The target was a membrane lipoprotein lipid attachment site-containing protein from Bacilli.

Target sequence: MKKFIFPLFFVLLLVGCSQSERTLDDELQLELQHLNEEEVKMLLHRNGNFTKEEIEQYYAVLVFDYRVRNGNKFRKLAVQRDFDMDLLMDQVNLDYGRKYMNENGGGEIFRNGSFKRDWDRFIFYAKDFSAEQLQDIFETYKLNISWTDSEGHFKEQTIFAGQNFQDRRGE

Starting minibinder: GYLEELEKAAEALMKKYNESYDAKFALNDLMRILKNEYAKAIVADDDEAEERLEKLILRVNKVMGQ

Backbone model:
């Protein structure tokens, strides 16, 4: 009976050791926030129809931030946003839609060129949107991620970014 | 082509980066485009575009202080 037990335990230990180094260590935020001071100043400069207080109340910024902390361990790590911005834009008040901004993004790669982080601050006229309406729009938003693992195998994954959406305008 | 146009636009904006809000915001928006094209180049196995975009992105990051 002892011989039968040894082979079983040995096999279980070998299987358990092989998978932990292939997983992306990532983090995603999608939040609606108030404009920061520089964004308010920029909109005041570009938009002569609203006071500072009206800009602060009527506009908001969609903050997107996605990072991969262990991306340097993979080859060919690529991240593509698949956000249907037309779905949002078709519901923005047409009188004020031209006054929103999608200009304030940035990103990082490791020195070896591998993906590290992508972020964006998308400003729009948000006055007429409830959190529920925005959740419905953003639930279609996704990230398509691809990489080559340490064994040379091509990998893909889809993240539905809107599942993490938080409306922070009340904070 | 399109990649050459992106490279020229990035060079012009990097030179102006510290001179105006408009240049800072334009280069940030261009960086979003560069990253998208970089990801497309990787997925398409376009090694020339991948290498050029990687080098350009790293230069833009350095100018932006990232």
């Amino acid at each position: 009976m002892k011989k039968f037990i040894f082979p079983l335990f040995f096999v279980l230990l070998l299987v358990g050791c092989s998978q932990s180094e292939r997983t992306l260590d990532d983090e995603l935020q999608l939040e609606l926030q108030h404009l920061n001071e520089e964004e308010v100043k920029m909109l005041l400069h570009r938009n002569g129809n609203f006071t500072k207080e009206e800009i602060e109340q009527y506009y908001a910024v969609l903050v997107f931030d996605y990072r991969v902390r262990n991306g340097n361990k993979f080859r060919k790590l690529a991240v593509q946003r698949d956000f249907d911005m037309d779905l949002l834009m078709d519901q923005v008040n047409l009188d004020y839609g031209r006054k929103y901004m999608n200009e304030n993004g940035g990103g990082e790669i490791f020195r070896n060129g591998s993906f590290k982080r992508d972020w964006d601050r998308f400003i729009f006229y948000a006055k007429d949107f409830s959190a529920e309406q925005l959740q419905d729009i953003f639930e279609t938003y996704k990230l398509n991620i691809s990489w080559t693992d340490s064994e040379g195998h091509f990998k893909e994954q889809t993240i539905f970014a809107g599942q993490n959406f938080q409306d922070r305008r009340g904070e | 082509g399109y990649l050459e146009e992106l490279e020229k636009a990035a060079e012009a904006l990097m030179k102006k980066y510290n001179e105006s809000y408009d240049a800072k915001f334009a280069l940030n928006d261009l960086m979003r485009i560069l990253k998208n094209e970089y990801a497309k180049a990787i997925v398409a196995d376009d090694d020339e575009a991948e290498e050029r975009l990687e080098k350009l992105i790293l230069r833009v990051n350095k100018v932006m202080g990232q």

All structures and binding changes described here are computed predictions, not experimental observations.

## Candidate 1: N28E

The first replacement, N28E, altered a residue in the binder's second helix that only grazed the target's Glu103, Asn104 and Gly105. Predicted affinity fell sharply, and the starting design remained the baseline. No reliable bound structure emerged, so contacts could not explain the loss, though the site may not suit a longer, acidic side chain.

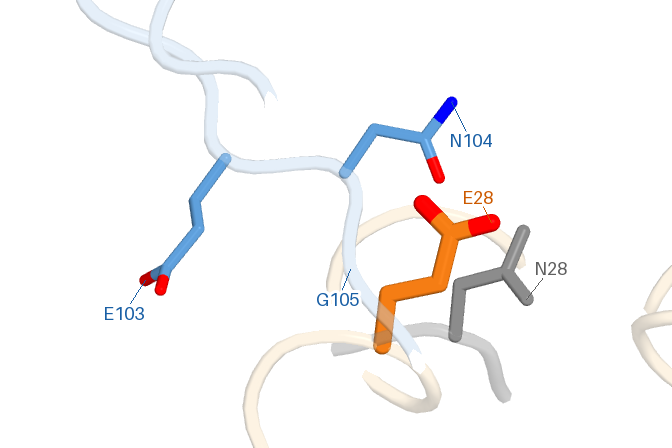
N28E beside Glu103, Asn104 and Gly105, with the old side chain gray, the new one orange and target residues blue. Dashes in these pictures mark polar contacts in a single prediction; only those that persist from model to model count as bonds in the text.

## Candidate 2: R32K and K40R

Both replacements lay in helix 2, where Arg32 rested against the target's Arg81 and Lys40 brushed its Gln80. The pair was expected to hurt badly and was dropped. The complex could not be modelled with confidence. Both charges were preserved, which suggested that shape or hydrogen bonding mattered at one of these sites.

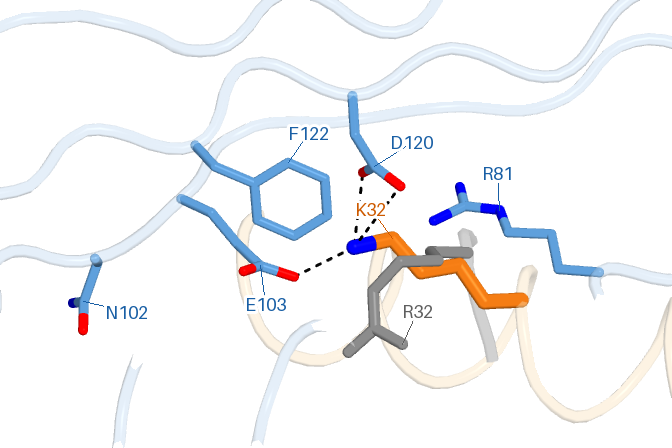
R32K with the target's Arg81, Asn102, Glu103, Asp120 and Phe122.

## Candidate 3: M31F and K40R

Here K40R was paired with M31F, which replaced a helix 2 methionine in faint contact with the target's Gly107. Predicted affinity rose greatly, and both replacements entered the baseline.

Phe31 lay against the target's Gly106 and Gly107, while Arg40 still only skimmed Gln80. The binder's Lys24 also gained a salt bridge to the target's Glu103, and its Asp29 a hydrogen bond to Tyr100. Glycines leave backbone exposed for a flat ring to cover, a plausible source of the gain, although neither replacement was tested alone.

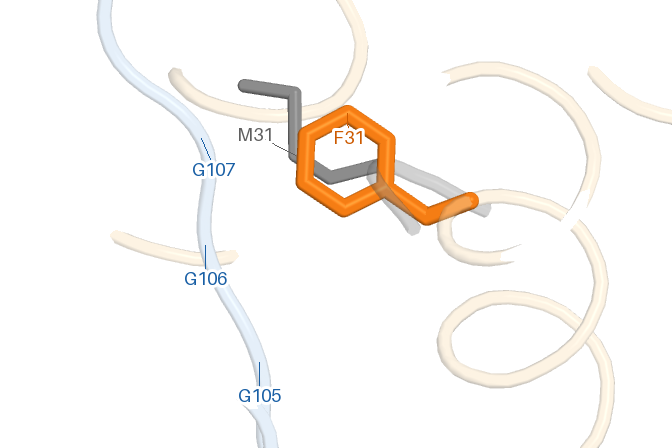
M31F beside the target's Gly105, Gly106 and Gly107.

## Candidate 4: F31N and E54Q

F31N removed the ring from the target's glycines, and E54Q neutralized a helix 3 residue touching its Ile109. This was expected to be a much weaker binder, so the baseline stood.

Gln54 hydrogen-bonded to the backbone of the target's Arg111, but Asn31 hardly reached the glycines, and the binder's Asn28 lost its hold on Asn102. Losses along helix 2 may have outweighed the new bond.

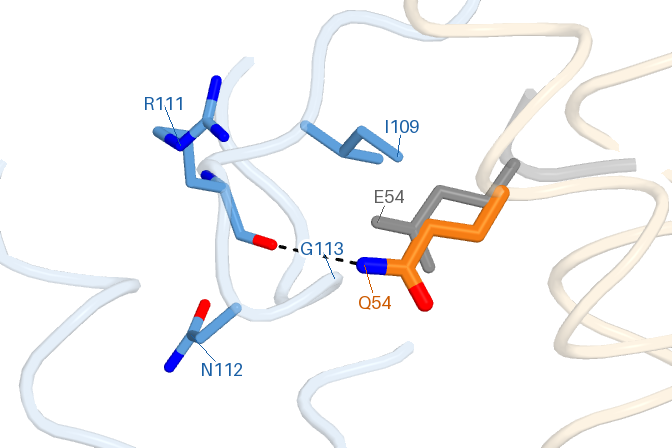
E54Q with the target's Ile109, Arg111, Asn112 and Gly113.

## Candidate 5: F31Y and R32N

F31Y added a hydroxyl to the ring covering the target's glycines. R32N shortened a side chain that now touched the target's Arg81 and Phe122 and hydrogen-bonded to Tyr100. Predicted binding was far weaker, and neither was kept. No trustworthy pose was found. Asparagine probably lacked arginine's reach, but the tyrosine could also have contributed.

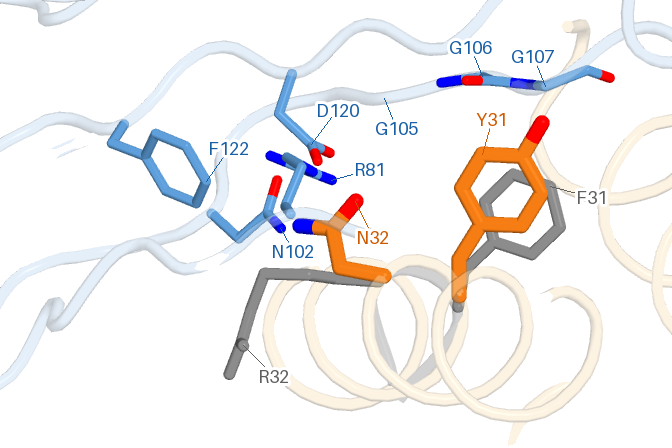
R32N and F31Y, laid onto the baseline's pose, near the target's Arg81, Gly105 to Gly107 and Phe122.

## Candidate 6: N28M and F31N

In the baseline, the binder's Asn28 hydrogen-bonded with the target's Asn102 and the backbone of Glu103, while Phe31 covered the glycines. Replacing them with methionine and asparagine was expected to reduce affinity greatly, and the baseline held.

Met28 merely rested on the target's Asn104, and Asn31 scarcely met Gly105 and Gly106. Losing either the amide's bonds or the ring's broad surface could have been responsible.

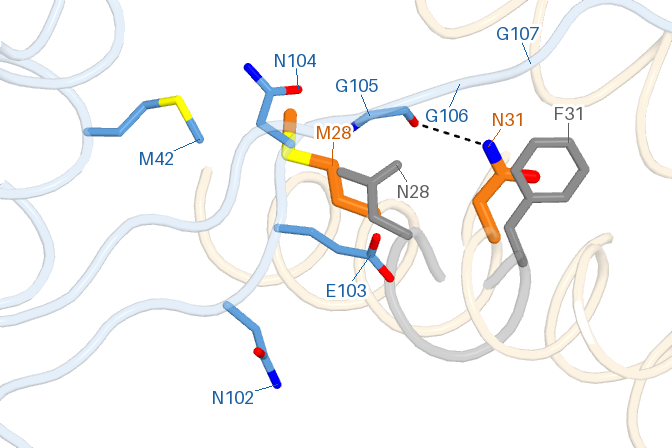
N28M and F31N along the target's Asn102 to Gly107.

## Candidate 7: M64K

Near the end of helix 3, the binder's Met64 leaned on the target's Gly105. With M64K, predicted affinity rose, and this became the baseline. Lys64 hydrogen-bonded to the target's Asn104 and the backbone of Gly105. Its amino group likely suited this polar edge because it can donate the hydrogen bonds that methionine's side chain cannot.

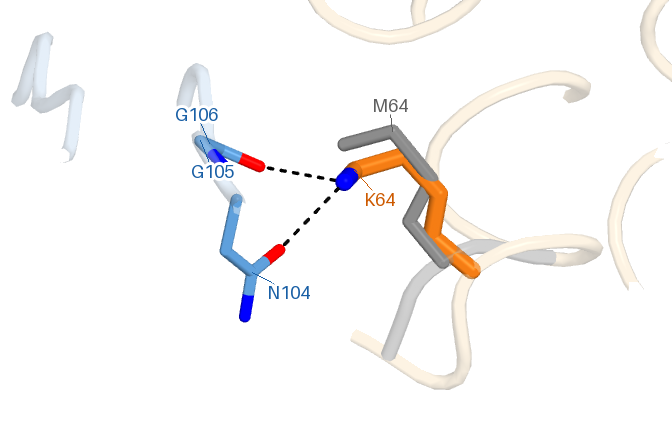
M64K beside the target's Asn104, Gly105 and Gly106.

## Candidate 8: F25L and F31Y

F25L changed a helix 2 ring nestled among the target's Met42, Arg46, Met101 and Glu103, while F31Y again altered the ring over the glycines. Together they were expected to hurt considerably and were discarded.

Leu25 reached only the target's Met101. Tyr31 stayed on the glycines and hydrogen-bonded to the backbone of Gly107. Leucine may have been too small for its site, though the tyrosine's effect could not be separated.

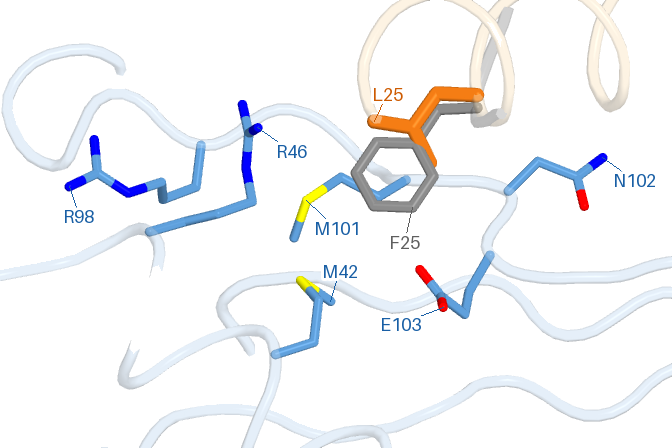
F25L with the target's Met42, Arg46, Met101 and Glu103.

## Candidate 9: R40H and I57L

The binder's Arg40 and, in helix 3, Ile57 made only glancing contact with the target's Gln80 and Gly107, respectively. R40H with I57L left predicted affinity about the same, and the baseline stayed. His40 remained marginal and Leu57 had no lasting contact, suggesting that little depended on either side chain.

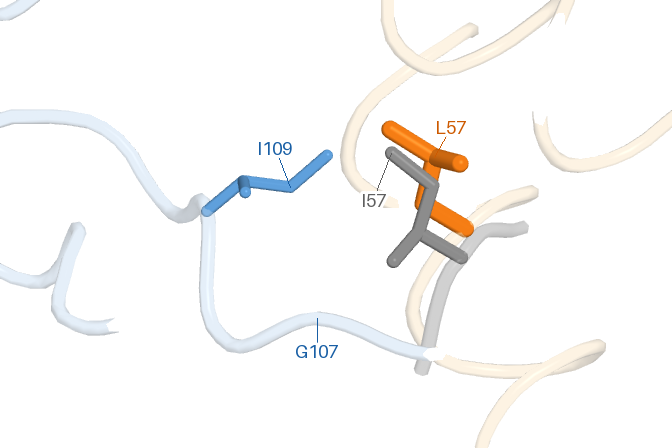
I57L near the target's Gly107 and Ile109.

## Candidate 10: D22W and R40L

D22W replaced a helix 2 aspartate that formed a salt bridge with the target's Arg46, and R40L changed the residue skimming Gln80. Predicted binding was much weaker, so neither was retained.

Leu40 settled against the target's Gln80, but Trp22 found no steady partner. The binder shifted, bringing its Arg32 close to the like-charged target Arg81. The lost salt bridge may have helped hold the helix in place.

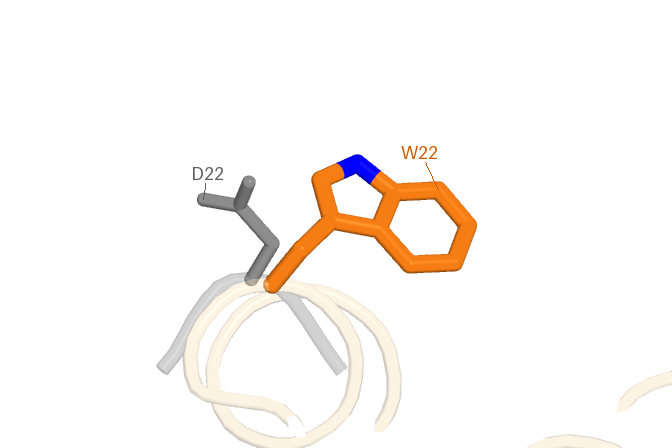
D22W, with the old binder laid onto the new pose and no target residue near enough to draw.

## Candidate 11: E50I

E50I replaced a helix 3 glutamate that formed a salt bridge with the target's Lys76. Predicted affinity hardly moved, and the baseline was unchanged. Ile50 made no persistent contact, and the binder's Asp47 lost its own bridge to Lys76. These pairs probably contributed little, as is common when water competes for surface charges.

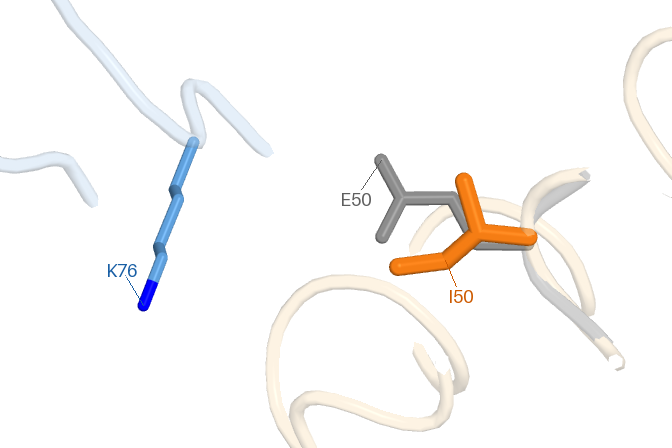
E50I beside the target's Lys76.

## Candidate 12: E48A and N61Q

Both replacements were in helix 3, where Glu48 had no steady target contact and Asn61 hydrogen-bonded to the backbone of the target's Gly107. The combination was expected to enhance affinity and became the baseline.

Gln61 kept that bond and also lay against the target's Phe110, while Ala48 stayed clear of the interface. Glutamine's extra length may have supplied useful packing, although an indirect effect of the alanine remained possible.

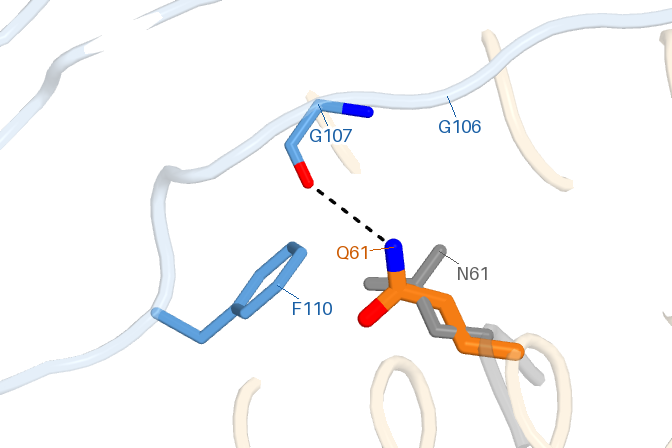
N61Q with the target's Gly106, Gly107 and Phe110.

## Candidate 13: D22E and N28T

D22E lengthened the binder's acidic partner for the target's Arg46, and N28T replaced the amide bonded to Asn102 and Glu103. Predicted affinity dropped steeply, and the pair was set aside.

Glu22 preserved the salt bridge, whereas Thr28 touched the target's Asn104 and Gly105 without the old hydrogen bonds. The binder's Lys24 also lost Glu103. This pointed toward position 28 without isolating it.

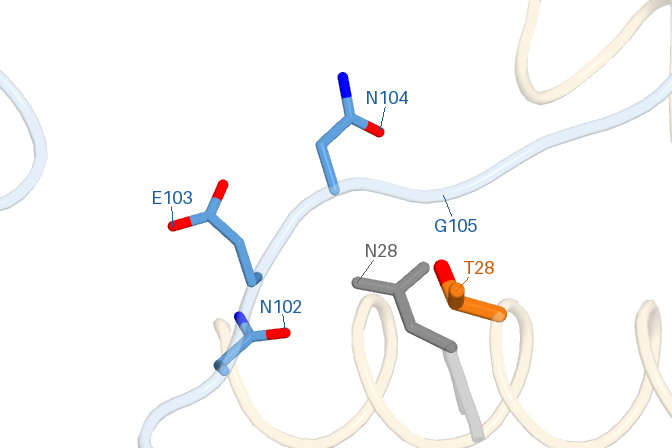
N28T beside the target's Asn102, Glu103, Asn104 and Gly105.

## Candidate 14: E50D

E50D shortened the binder's Glu50, which by now only brushed the target's Gly113. Predicted binding was essentially unchanged, as was the baseline. Asp50 had no stable contact, again suggesting a dispensable position.

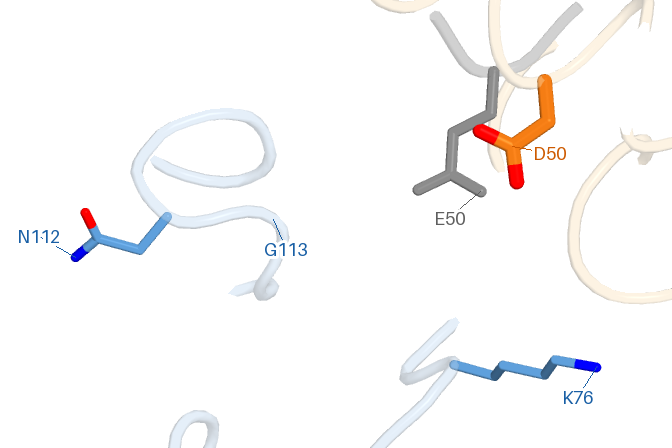
E50D near the target's Lys76, Asn112 and Gly113.

## Candidate 15: N28G and Q61D

N28G removed the side chain bonded to the target's Asn102 and Glu103, and Q61D shortened and charged the one contacting Gly107 and Phe110. This candidate was expected to be a far weaker binder and was not adopted.

Gly28 barely reached the target's Glu103, and Asp61 kept the Gly107 bond but lost Phe110. Either loss could have mattered, and glycine also tends to destabilize helices.

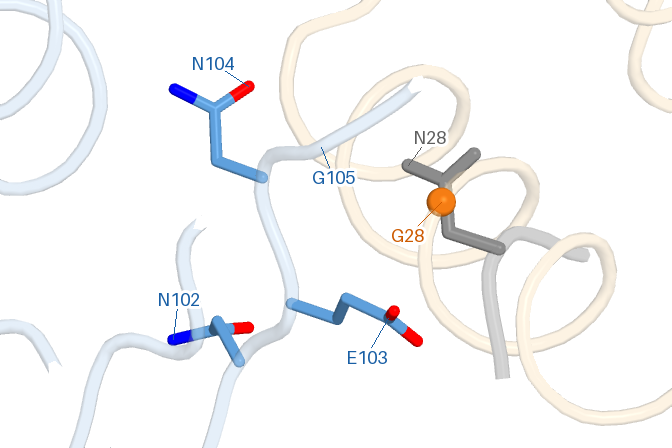
N28G beside the target's Asn102 to Gly105.

## Candidate 16: N28Y

N28Y alone put a large ring in place of the binder's amide bonded to the target's Asn102 and Glu103. Predicted affinity fell heavily, leaving the baseline in place.

Tyr28 pressed against the target's Asn102, Glu103 and Asn104 but made none of the former hydrogen bonds, and the binder's Lys24 lost its salt bridge. Bulk apparently could not substitute for a compact, well-placed amide.

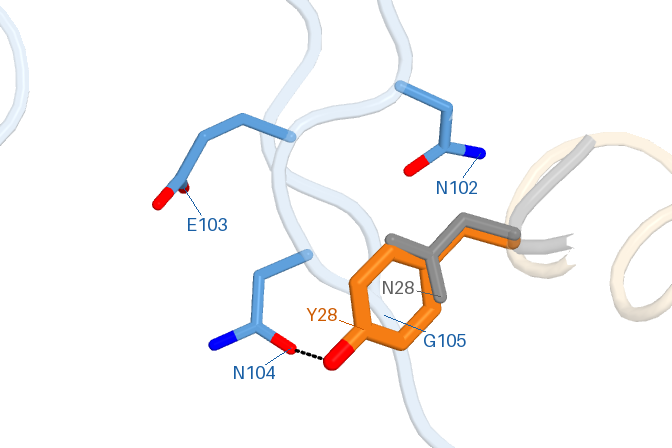
N28Y against the target's Asn102 to Gly105.

## Candidate 17: F25H and K35E

F25H made the ring touching the target's Met42, Met101 and Glu103 more polar. K35E reversed the charge of a helix 2 lysine that formed salt bridges with the target's Asp118 and Asp120 and hydrogen bonds with the backbone of Gly106 and Trp119. The pair was expected to reduce affinity severely and was dropped.

No dependable complex was obtained. Glutamate would likely repel the aspartates, and histidine may have suited the methionines poorly.

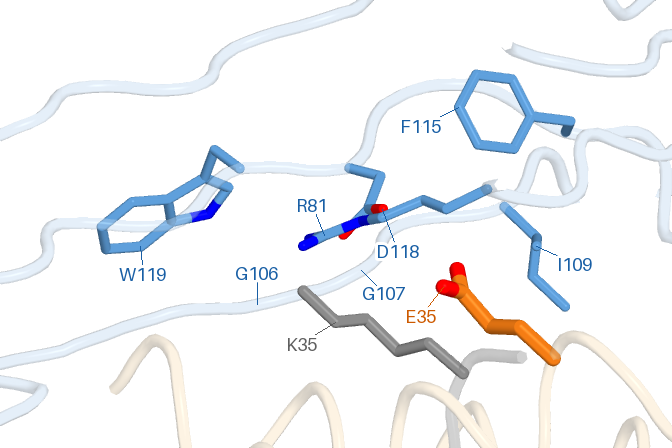
K35E with the target's Arg81, Gly106, Gly107, Ile109, Asp118 and Trp119.

## What the predictions favor

Candidate 12 was the best overall, carrying M31F, K40R, E48A, N61Q and M64K, with far stronger predicted binding than the start and a confidently modelled interface.

Final sequence: GYLEELEKAAEALMKKYNESYDAKFALNDLFRILKNEYARAIVADDDAAEERLEKLILRVQKVKGQ

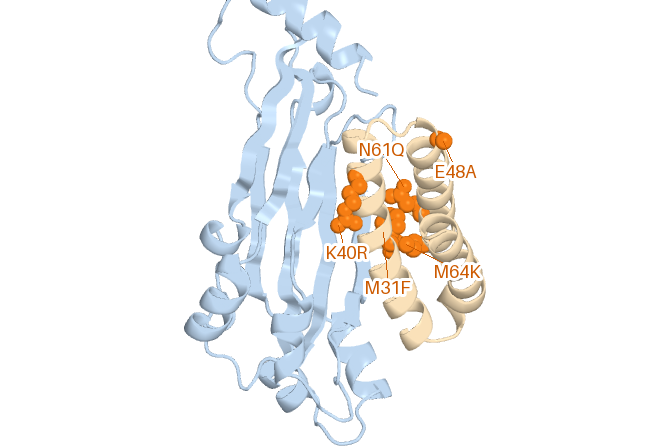
The final complex, with the target pale blue, the binder pale orange and side chains changed from the start as orange spheres.

Helix 2 carried most of the interface. The predictions favored Asn28 for hydrogen bonding to the target's Asn102 and Glu103, Phe25 against its methionines, and Phe31 over its glycines. They also favored an acid at binder position 22 facing Arg46, the long Arg32 reaching Tyr100 and Phe122, and a positive Lys35 facing Asp118 and Asp120. Apart from Asn28, these preferences rested on combined replacements and modelled contacts.

On helix 3, the predictions favored long hydrogen-bond donors: Lys64 beside the target's Asn104 and Gly105, and probably Gln61 beside Gly107 and Phe110. Binder positions 40, 50 and 57 appeared tolerant of the replacements tried. The changes to avoid were replacing Asn28 and, less certainly, swapping out either phenylalanine, shortening Arg32 or turning Lys35 acidic.